Minibinder variants against a Bacteroidota polymerase beta nucleotidyltransferase domain-containing protein

The binder covered a target helix with exposed hydrophobic side chains bordered by acids, along with a neighboring, largely acidic patch of strands and loops. This surface belonged to a polymerase beta nucleotidyltransferase domain-containing protein from Bacteroidota. All complexes were modeled, and every binding outcome was a prediction drawn from them, with nothing measured.

Target sequence: MQPDLNKLLDLEKLIPLLENHQVNKAYLFGSILNENFDSNTSDFDFLVEIDEADPLVKGELLISLWDKLESLTNRKVDLLTPESLTNPILKKSIDANKMKIYDRSGAEVFD

Starting binder, 80 residues: SEREYEKRIVLTLRRALRKARRMRAAGDERRYQRFLNDVNASLERRDEAREAFRELGIQPGDDLEEVFERALRVFERRVQ

This is the structural model for those sequences.
């Protein structure tokens, strides 16, 4: 049973934060999606696509978003991007067990 | 301009190093490694940054915190 994401994530603040960092798509993965999640101690694991062509600007957005996600959640955060997923075994594992929580098309796809 | 871009590189490297050091001081080794890898992966997509790293003698597998510190020292001198 997955935890109640509305209690763990303030979606009304999360969505504008992602929009302000040029995020195209965002996903949760890791323990939050399974029975091993500890609401008091477990980290949040995010995979985000930042739609920015300038690598320096993308790096700035990544650092800022990481800080702000930690502030928003008051938790430790791991934040991955597609370009950092060079290990195909890890990439396949995440792709098989991730949940989309944001799509820039204007609709939250979170179930 | 080139000088303003280099100033932006300096600011980005300083911010990355400050955050990475906080993660390591907190014992967050996994997050520390993932953070530095993510920032580096973004920066490496620009040919000028990759070439600058090679000119500094930086090798694959080098400690990314040390890599960023060396790059920062070079770019700080250029923007002064």
């Amino acid at each position: 049973m997955q935890p109640d994401l509305n209690k763990l994530l303030d979606l009304e603040k999360l969505i504008p934060l992602l929009e302000n960092h040029q995020v195209n798509k965002a996903y949760l993965f890791g323990s939050i999606l399974n029975e091993n999640f500890d609401s008091n101690t477990s980290d949040f694991d995010f995979l985000v696509e930042i739609d920015e062509a300038d690598p320096l600007v993308k790096g700035e957005l990544l650092i800022s978003l990481w800080d702000k996600l930690e502030s928003l959640t008051n938790r430790k955060v791991d934040l991955l991007t597609p370009e950092s997923l060079t290990n195909p075994i890890l990439k396949k594992s995440i792709d098989a067990n991730k949940m989309k929580i944001y799509d820039r098309s204007g609709a939250e796809v979170f179930d | 301009s080139e000088r303003e871009y280099e100033k932006r590189i300096v600011l980005t490297l300083r911010r990355a190093l400050r955050k990475a050091r906080r993660m390591r001081a907190a014992g967050d080794e996994r997050r520390y490694q993932r953070f530095l890898n993510d920032v580096n992966a973004s920066l490496e997509r620009r040919d000028e940054a990759r070439e600058a790293f090679r000119e500094l003698g930086i090798q694959p597998g080098d400690d990314l915190e040390e890599v960023f510190e060396r790059a920062l020292r070079v770019f700080e001198r250029r923007v002064q």

At the start, binder helix 1 ran along the target helix from Leu56 to Glu70. Binder helix 2 shared that surface and also reached target Asp45, Asp78, Leu80 and Ser84. Each trial mutated the incumbent, the best binder so far, and its mutations were carried forward only where stated.

1. Alanine 16 to glutamate was computed against the incumbent and came out strongly negative for binding. Ala16 had only grazed target Ile63, and the variant could not be placed reliably on the target. A larger, charged side chain probably fitted poorly between that hydrophobic residue and the acidic target Asp67.

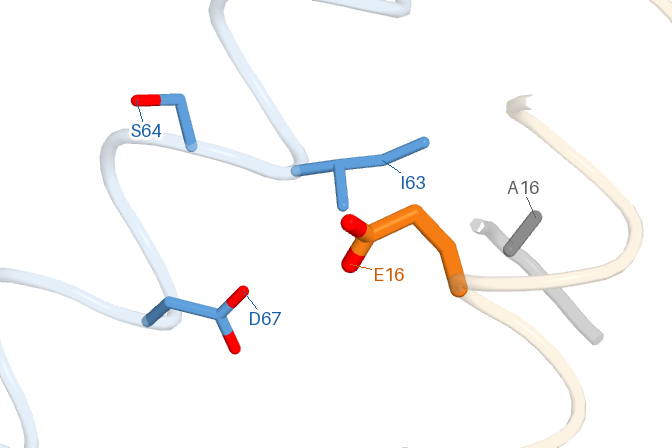
Alanine 16 to glutamate, overlaid on the earlier pose near target Ile63, Ser64 and Asp67, with the old side chain gray, the new orange and target residues blue. In every panel, a dashed line is a polar contact in that particular model; the text follows the consensus of the predictions, so the two can differ.

2. Arginine 8 to histidine with leucine 43 to phenylalanine: a predicted regression from the incumbent. Both original residues had rested on target Leu56, and Arg8 had formed a salt bridge with target Glu60. No dependable binding mode emerged. Either the lost charge or the added bulk could have been responsible.

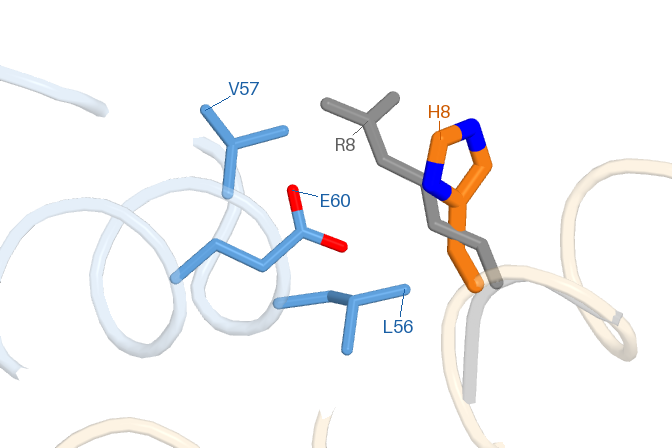
Arginine 8 to histidine, with target Leu56, Val57 and Glu60.

3. For arginine 34 to glutamate, the predicted consequence for complex formation was a large loss. Arg34 had paired with target Asp45 and Asp78 and lain against target Leu80. The variant had no well-defined placement, plausibly because reversing the charge turned attraction to those aspartates into repulsion.

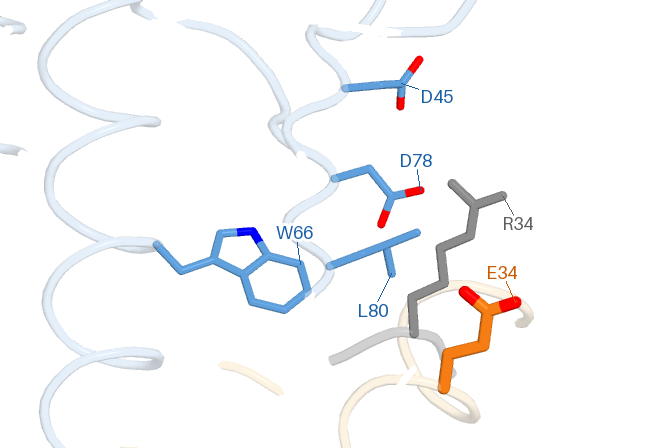
Arginine 34 to glutamate, with target Asp45, Trp66, Asp78 and Leu80.

4. Threonine 12 to leucine with arginine 46 to methionine, computed against the incumbent, was strongly positive for binding. Leu12 gave up threonine's hydrogen bond to target Glu60 but extended its packing from target Leu56 and Glu60 to Gly59 and Ile63. Met46 kept the contact with target Pro55 and added Leu56. Binder Asp38 also reached target Leu62, while binder Leu43 left target Leu56. Fuller cover of the hydrophobic helix face likely helped, though the two contributions were not separated here. Both mutations were carried forward.

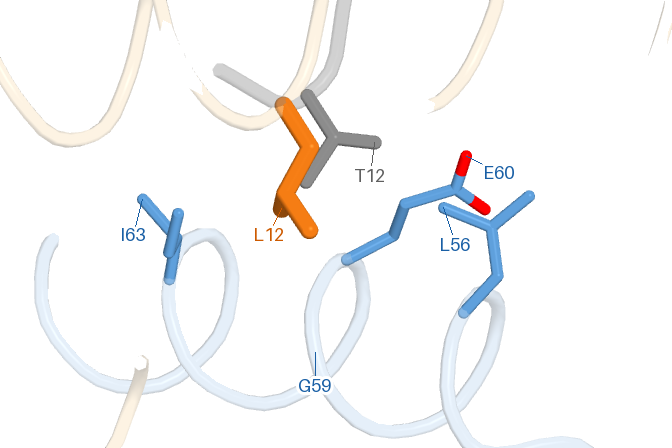
Threonine 12 to leucine, with target Leu56, Gly59, Glu60 and Ile63.

5. Leucine 12 to aspartate with arginine 34 to tyrosine: a steep predicted regression from the incumbent. The model found no convincing arrangement of the complex. Aspartate put a negative charge where leucine had packed beside target Glu60, and tyrosine could not replace arginine's salt bridges to target Asp45 and Asp78. Either change might have sufficed.

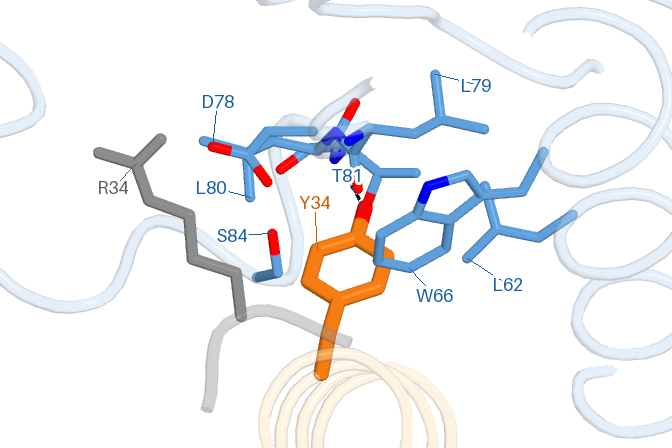
Arginine 34 to tyrosine, with target residues including Trp66, Asp78 and Leu80.

6. For arginine 34 to lysine with valine 39 to phenylalanine, the modeled effect on complex formation was a loss. Lys34 still touched target Leu80 but lacked the salt bridges to target Asp45 and Asp78. Phe39 met target Ile63 as valine had, while binder Phe35 lost its contact there. Lysine may have been a poor substitute for the broad guanidinium group, or the new ring may have crowded its neighbor.

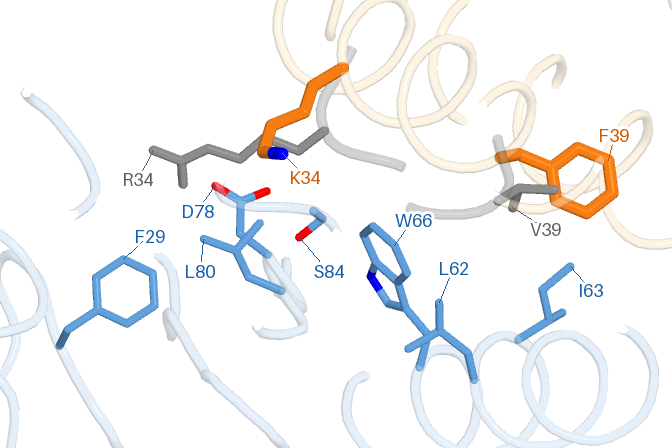
Arginine 34 to lysine and valine 39 to phenylalanine, with target residues including Ile63, Asp78 and Leu80.

7. Methionine 23 to glycine with aspartate 28 to alanine was computed to be strongly negative for binding relative to the incumbent. Met23 had leaned on target Trp66, and Asp28 had paired with target Lys76. The variant's position on the target was uncertain. Besides removing those side chains, the pair introduced a glycine that may have loosened binder helix 1.

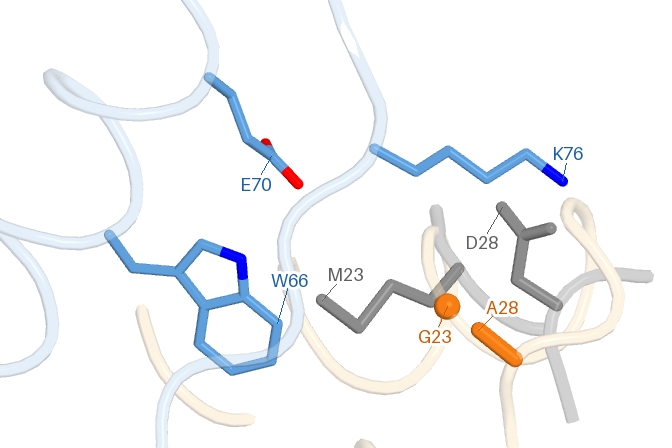
Methionine 23 to glycine and aspartate 28 to alanine, with target Trp66, Glu70 and Lys76.

8. Arginine 15 to isoleucine: a large predicted regression from the incumbent. Arg15 had combined packing against target Ile63 with a salt bridge to target Asp67, and no reliable complex was obtained without it. A long chain with a charged tip seemed to suit this boundary between hydrophobic and acidic surface better than a short, branched one.

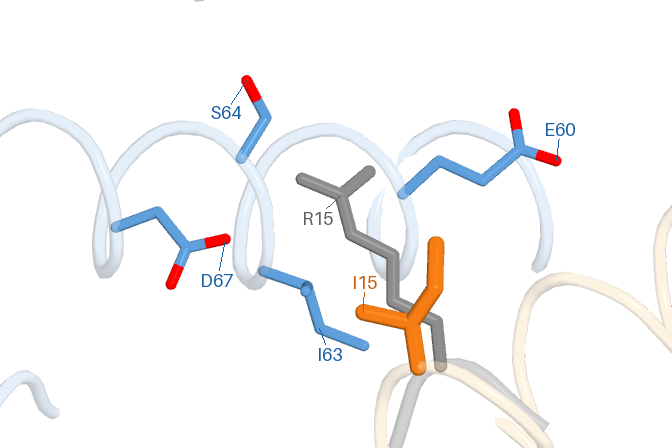
Arginine 15 to isoleucine, with target Glu60, Ile63, Ser64 and Asp67.

9. For serine 42 to glutamine, the predicted consequence for complex formation was a gain. In the incumbent, Ser42 had only brushed target Pro55, Lys58 and Gly59, whereas Gln42 settled against them. The longer, uncharged side chain probably filled a gap near the start of the target helix. The mutation was carried forward.

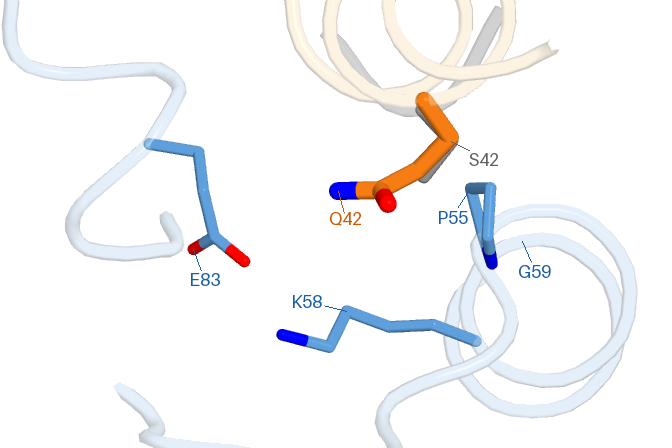
Serine 42 to glutamine, with target Pro55, Lys58, Gly59 and Glu83.

10. Methionine 46 back to arginine, computed against the incumbent, was negative for binding. Arg46 kept the packing against target Pro55 and Leu56 and formed a salt bridge with target Asp54, and binder Arg22 paired with target Asp67. However, binder Tyr5 lost its hold on target Asp54 and Leu56. The new ion pairs apparently did not repay that loss, and the reversal suggested that methionine had contributed in trial 4.

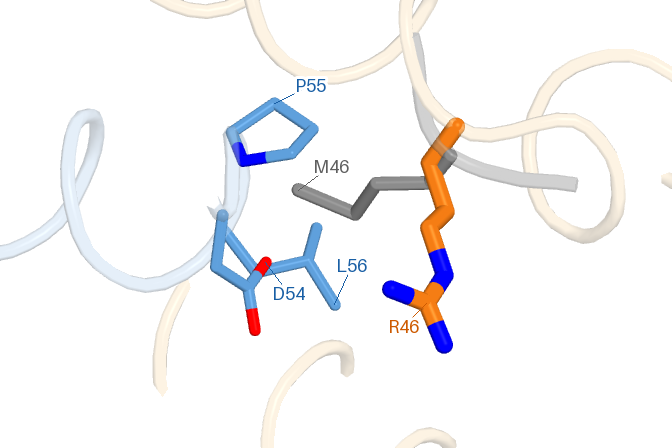
Methionine 46 to arginine, with target Asp54, Pro55 and Leu56.

11. Methionine 23 to phenylalanine with alanine 71 to leucine: essentially no predicted change from the incumbent. Phe23 took over the contact with target Trp66, while position 71, in binder helix 4, had no consistent target contact in either form. Binder Asp28 lost its pairing with target Lys76. Binder Arg31 gained one with target Asp78 but approached the like charge of Lys76, so these shifts may have balanced.

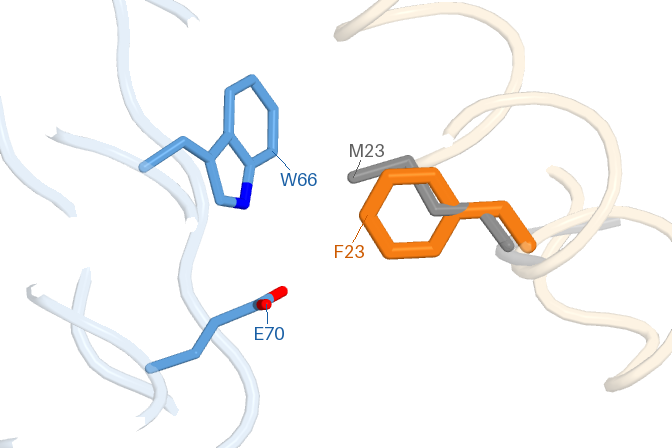
Methionine 23 to phenylalanine, with target Trp66 and Glu70.

12. For methionine 23 to phenylalanine alone, modeled complex formation showed no real difference from the incumbent. The same contacts shifted as in trial 11, implying that Leu71 had added little. Target Trp66 appeared to accept either a flexible thioether or an aromatic ring as its hydrophobic partner.

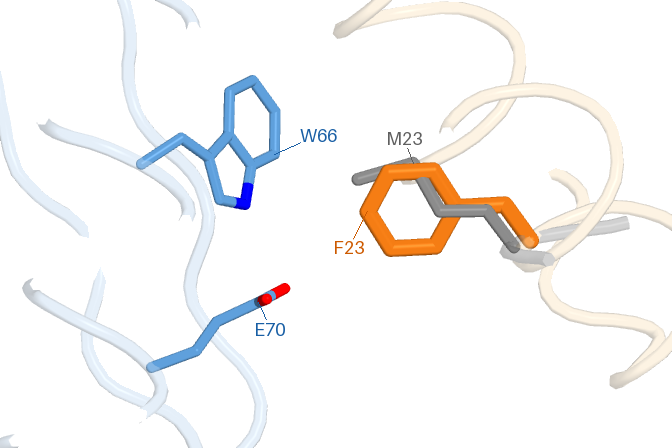
Methionine 23 to phenylalanine as a single mutation, with target Trp66 and Glu70.

13. Asparagine 37 to leucine, computed against the incumbent, was flat for binding. Both side chains merely skimmed target Ser84 from binder helix 2. At this edge of the interface, leucine probably found too little surface to bury.

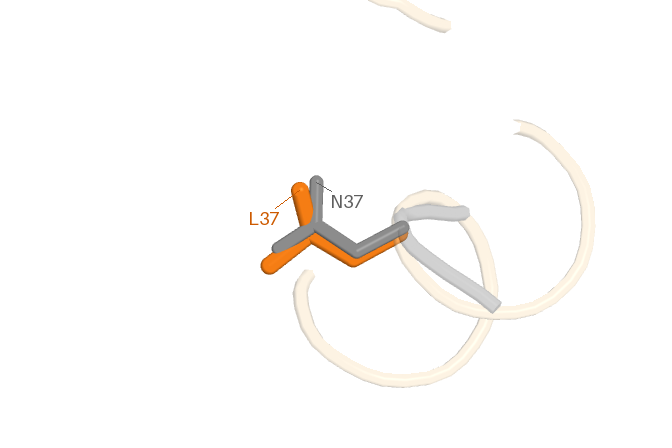
Asparagine 37 to leucine, with no target residue close enough to draw.

14. Phenylalanine 35 to glutamine with alanine 41 to glycine: a large predicted regression from the incumbent. Gln35 stayed on target Trp66 and hydrogen-bonded to the backbone of target Leu79, but lost target Ile63. Gly41 gave up alanine's contact with target Glu83, and binder Tyr5, Leu12 and Arg34 also lost some packing. A polar group in the hydrophobic center, a more flexible helix 2, or both could have caused the drop.

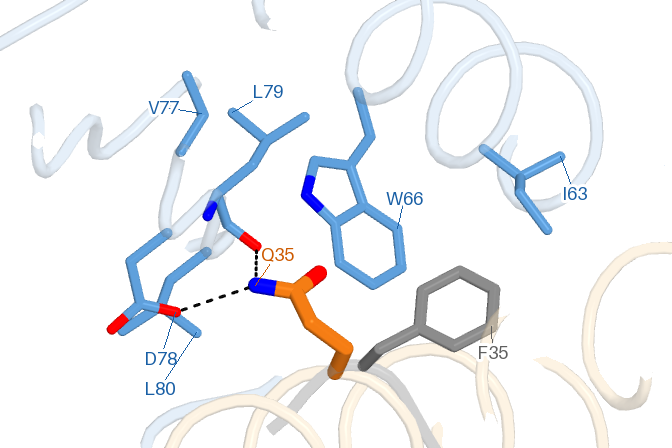
Phenylalanine 35 to glutamine, with target residues including Ile63, Trp66 and Leu79.

15. For arginine 30 to lysine, the predicted effect on complex formation was negligible. In the incumbent, Arg30 had formed salt bridges with target Asp43, Asp45 and Asp78, of which Lys30 kept only Asp78. A positive charge near this acidic cluster may have mattered more than the exact pairing.

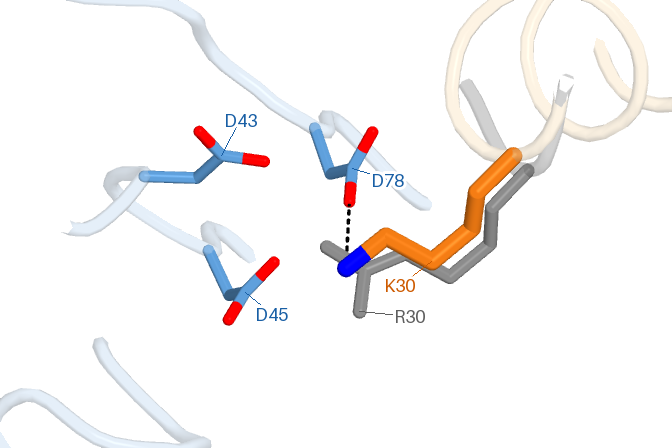
Arginine 30 to lysine, with target Asp43, Asp45 and Asp78.

16. Lysine 19 to glutamate with phenylalanine 35 to leucine was computed to be flat for binding relative to the incumbent. Glu19 lost lysine's salt bridges to target Asp67 and Glu70 and sat near the like charge of Asp67. Leu35 retained target Trp66 but not Ile63. Binder Arg22 picked up target Glu70, perhaps compensating, but the contacts did not fully explain this tolerance.

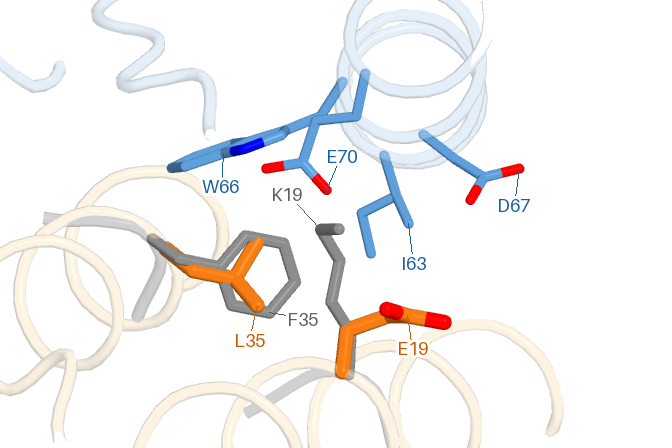
Lysine 19 to glutamate and phenylalanine 35 to leucine, with target Ile63, Trp66, Asp67 and Glu70.

17. Tyrosine 5 to phenylalanine with arginine 31 to lysine: a steep predicted regression from the incumbent. Phe5 stayed on target Leu56 but, lacking the hydroxyl, lost the hydrogen bond to target Asp54. Lys31 paired with target Asp43 and Asp78, giving up arginine's salt bridge to target Glu70 and its hydrogen bond to the backbone of target Val77. Both mutations were conservative, so precise polar geometry probably mattered at one or both sites.

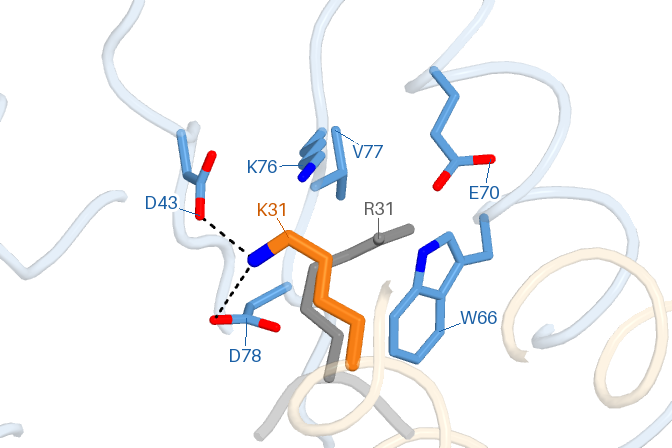
Arginine 31 to lysine, with target residues including Asp43, Glu70, Val77 and Asp78.

18. For isoleucine 9 to tryptophan with valine 39 to glutamate, the expected consequence for complex formation was a loss. Trp9 kept the contact with target Leu56, and Glu39 kept target Ile63 while adding Gly59. Lost contacts therefore did not explain the result. Burying a carboxylate against hydrophobic surface, or accommodating the bulky indole, may have been costly.

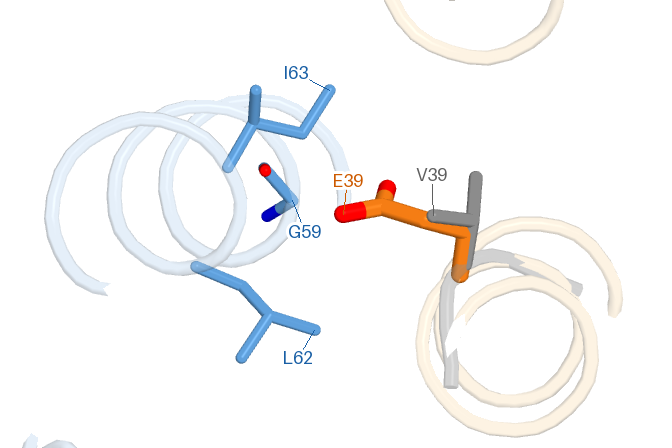
Valine 39 to glutamate, with target Gly59, Leu62 and Ile63.

19. Arginine 31 to aspartate with phenylalanine 35 to tryptophan, computed against the incumbent, was strongly negative for binding. Asp31 paired with target Lys76 but lost the links to target Glu70 and Val77 and lay near target Asp78, which binder Arg30 no longer bridged. Trp35 preserved the packing against target Ile63 and Trp66. Charge repulsion was a plausible cause, though the larger ring's effect was not separated from it.

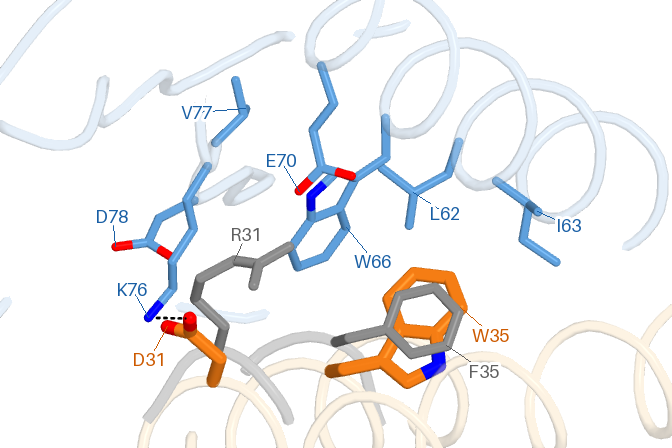
Arginine 31 to aspartate and phenylalanine 35 to tryptophan, with target residues including Ile63, Trp66, Glu70, Lys76 and Asp78.

The best design overall was the variant from trial 9, carrying threonine 12 to leucine, serine 42 to glutamine and arginine 46 to methionine. It ranked far above the start in predicted binding, and its interface was modeled with confidence.

Final binder: SEREYEKRIVLLLRRALRKARRMRAAGDERRYQRFLNDVNAQLERMDEAREAFRELGIQPGDDLEEVFERALRVFERRVQ

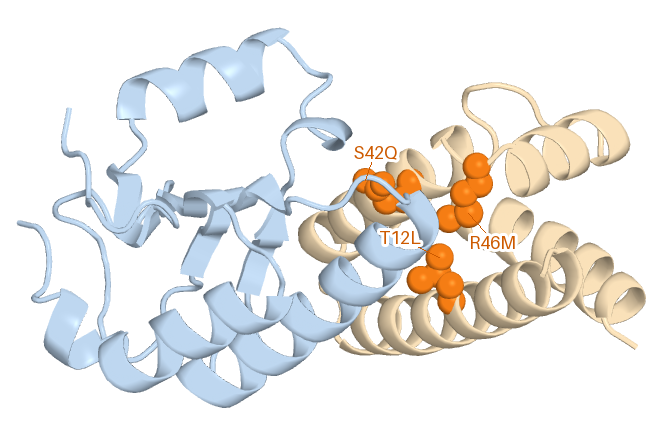
The whole final complex, with the target pale blue, the binder pale orange and side chains that differ from the start as orange spheres.

Over the target helix from Pro55 to Trp66, the predictions favored close, mostly nonpolar cover: binder Leu12 and Met46, with Gln42 in place of a shorter serine. Leu12 was favored only as part of a pair. Against target Trp66, binder position 23 accepted methionine or phenylalanine, and position 35 accepted phenylalanine or, in one paired trial, leucine.

Along the acidic border, the predictions favored arginine at binder positions 15 and 34. Paired trials gave less direct support for keeping binder Arg31, Tyr5 and Arg8, and a small hydrophobic residue at position 39. Binder positions 19, 30, 37 and 71 tolerated the mutations tried, so not every salt bridge appeared essential. The changes the predictions most clearly disfavored were glutamate at binder position 16 or 34 and isoleucine at 15. On paired evidence only, they also argued against acids at 12, 31 or 39 and glycine within the contacting helices.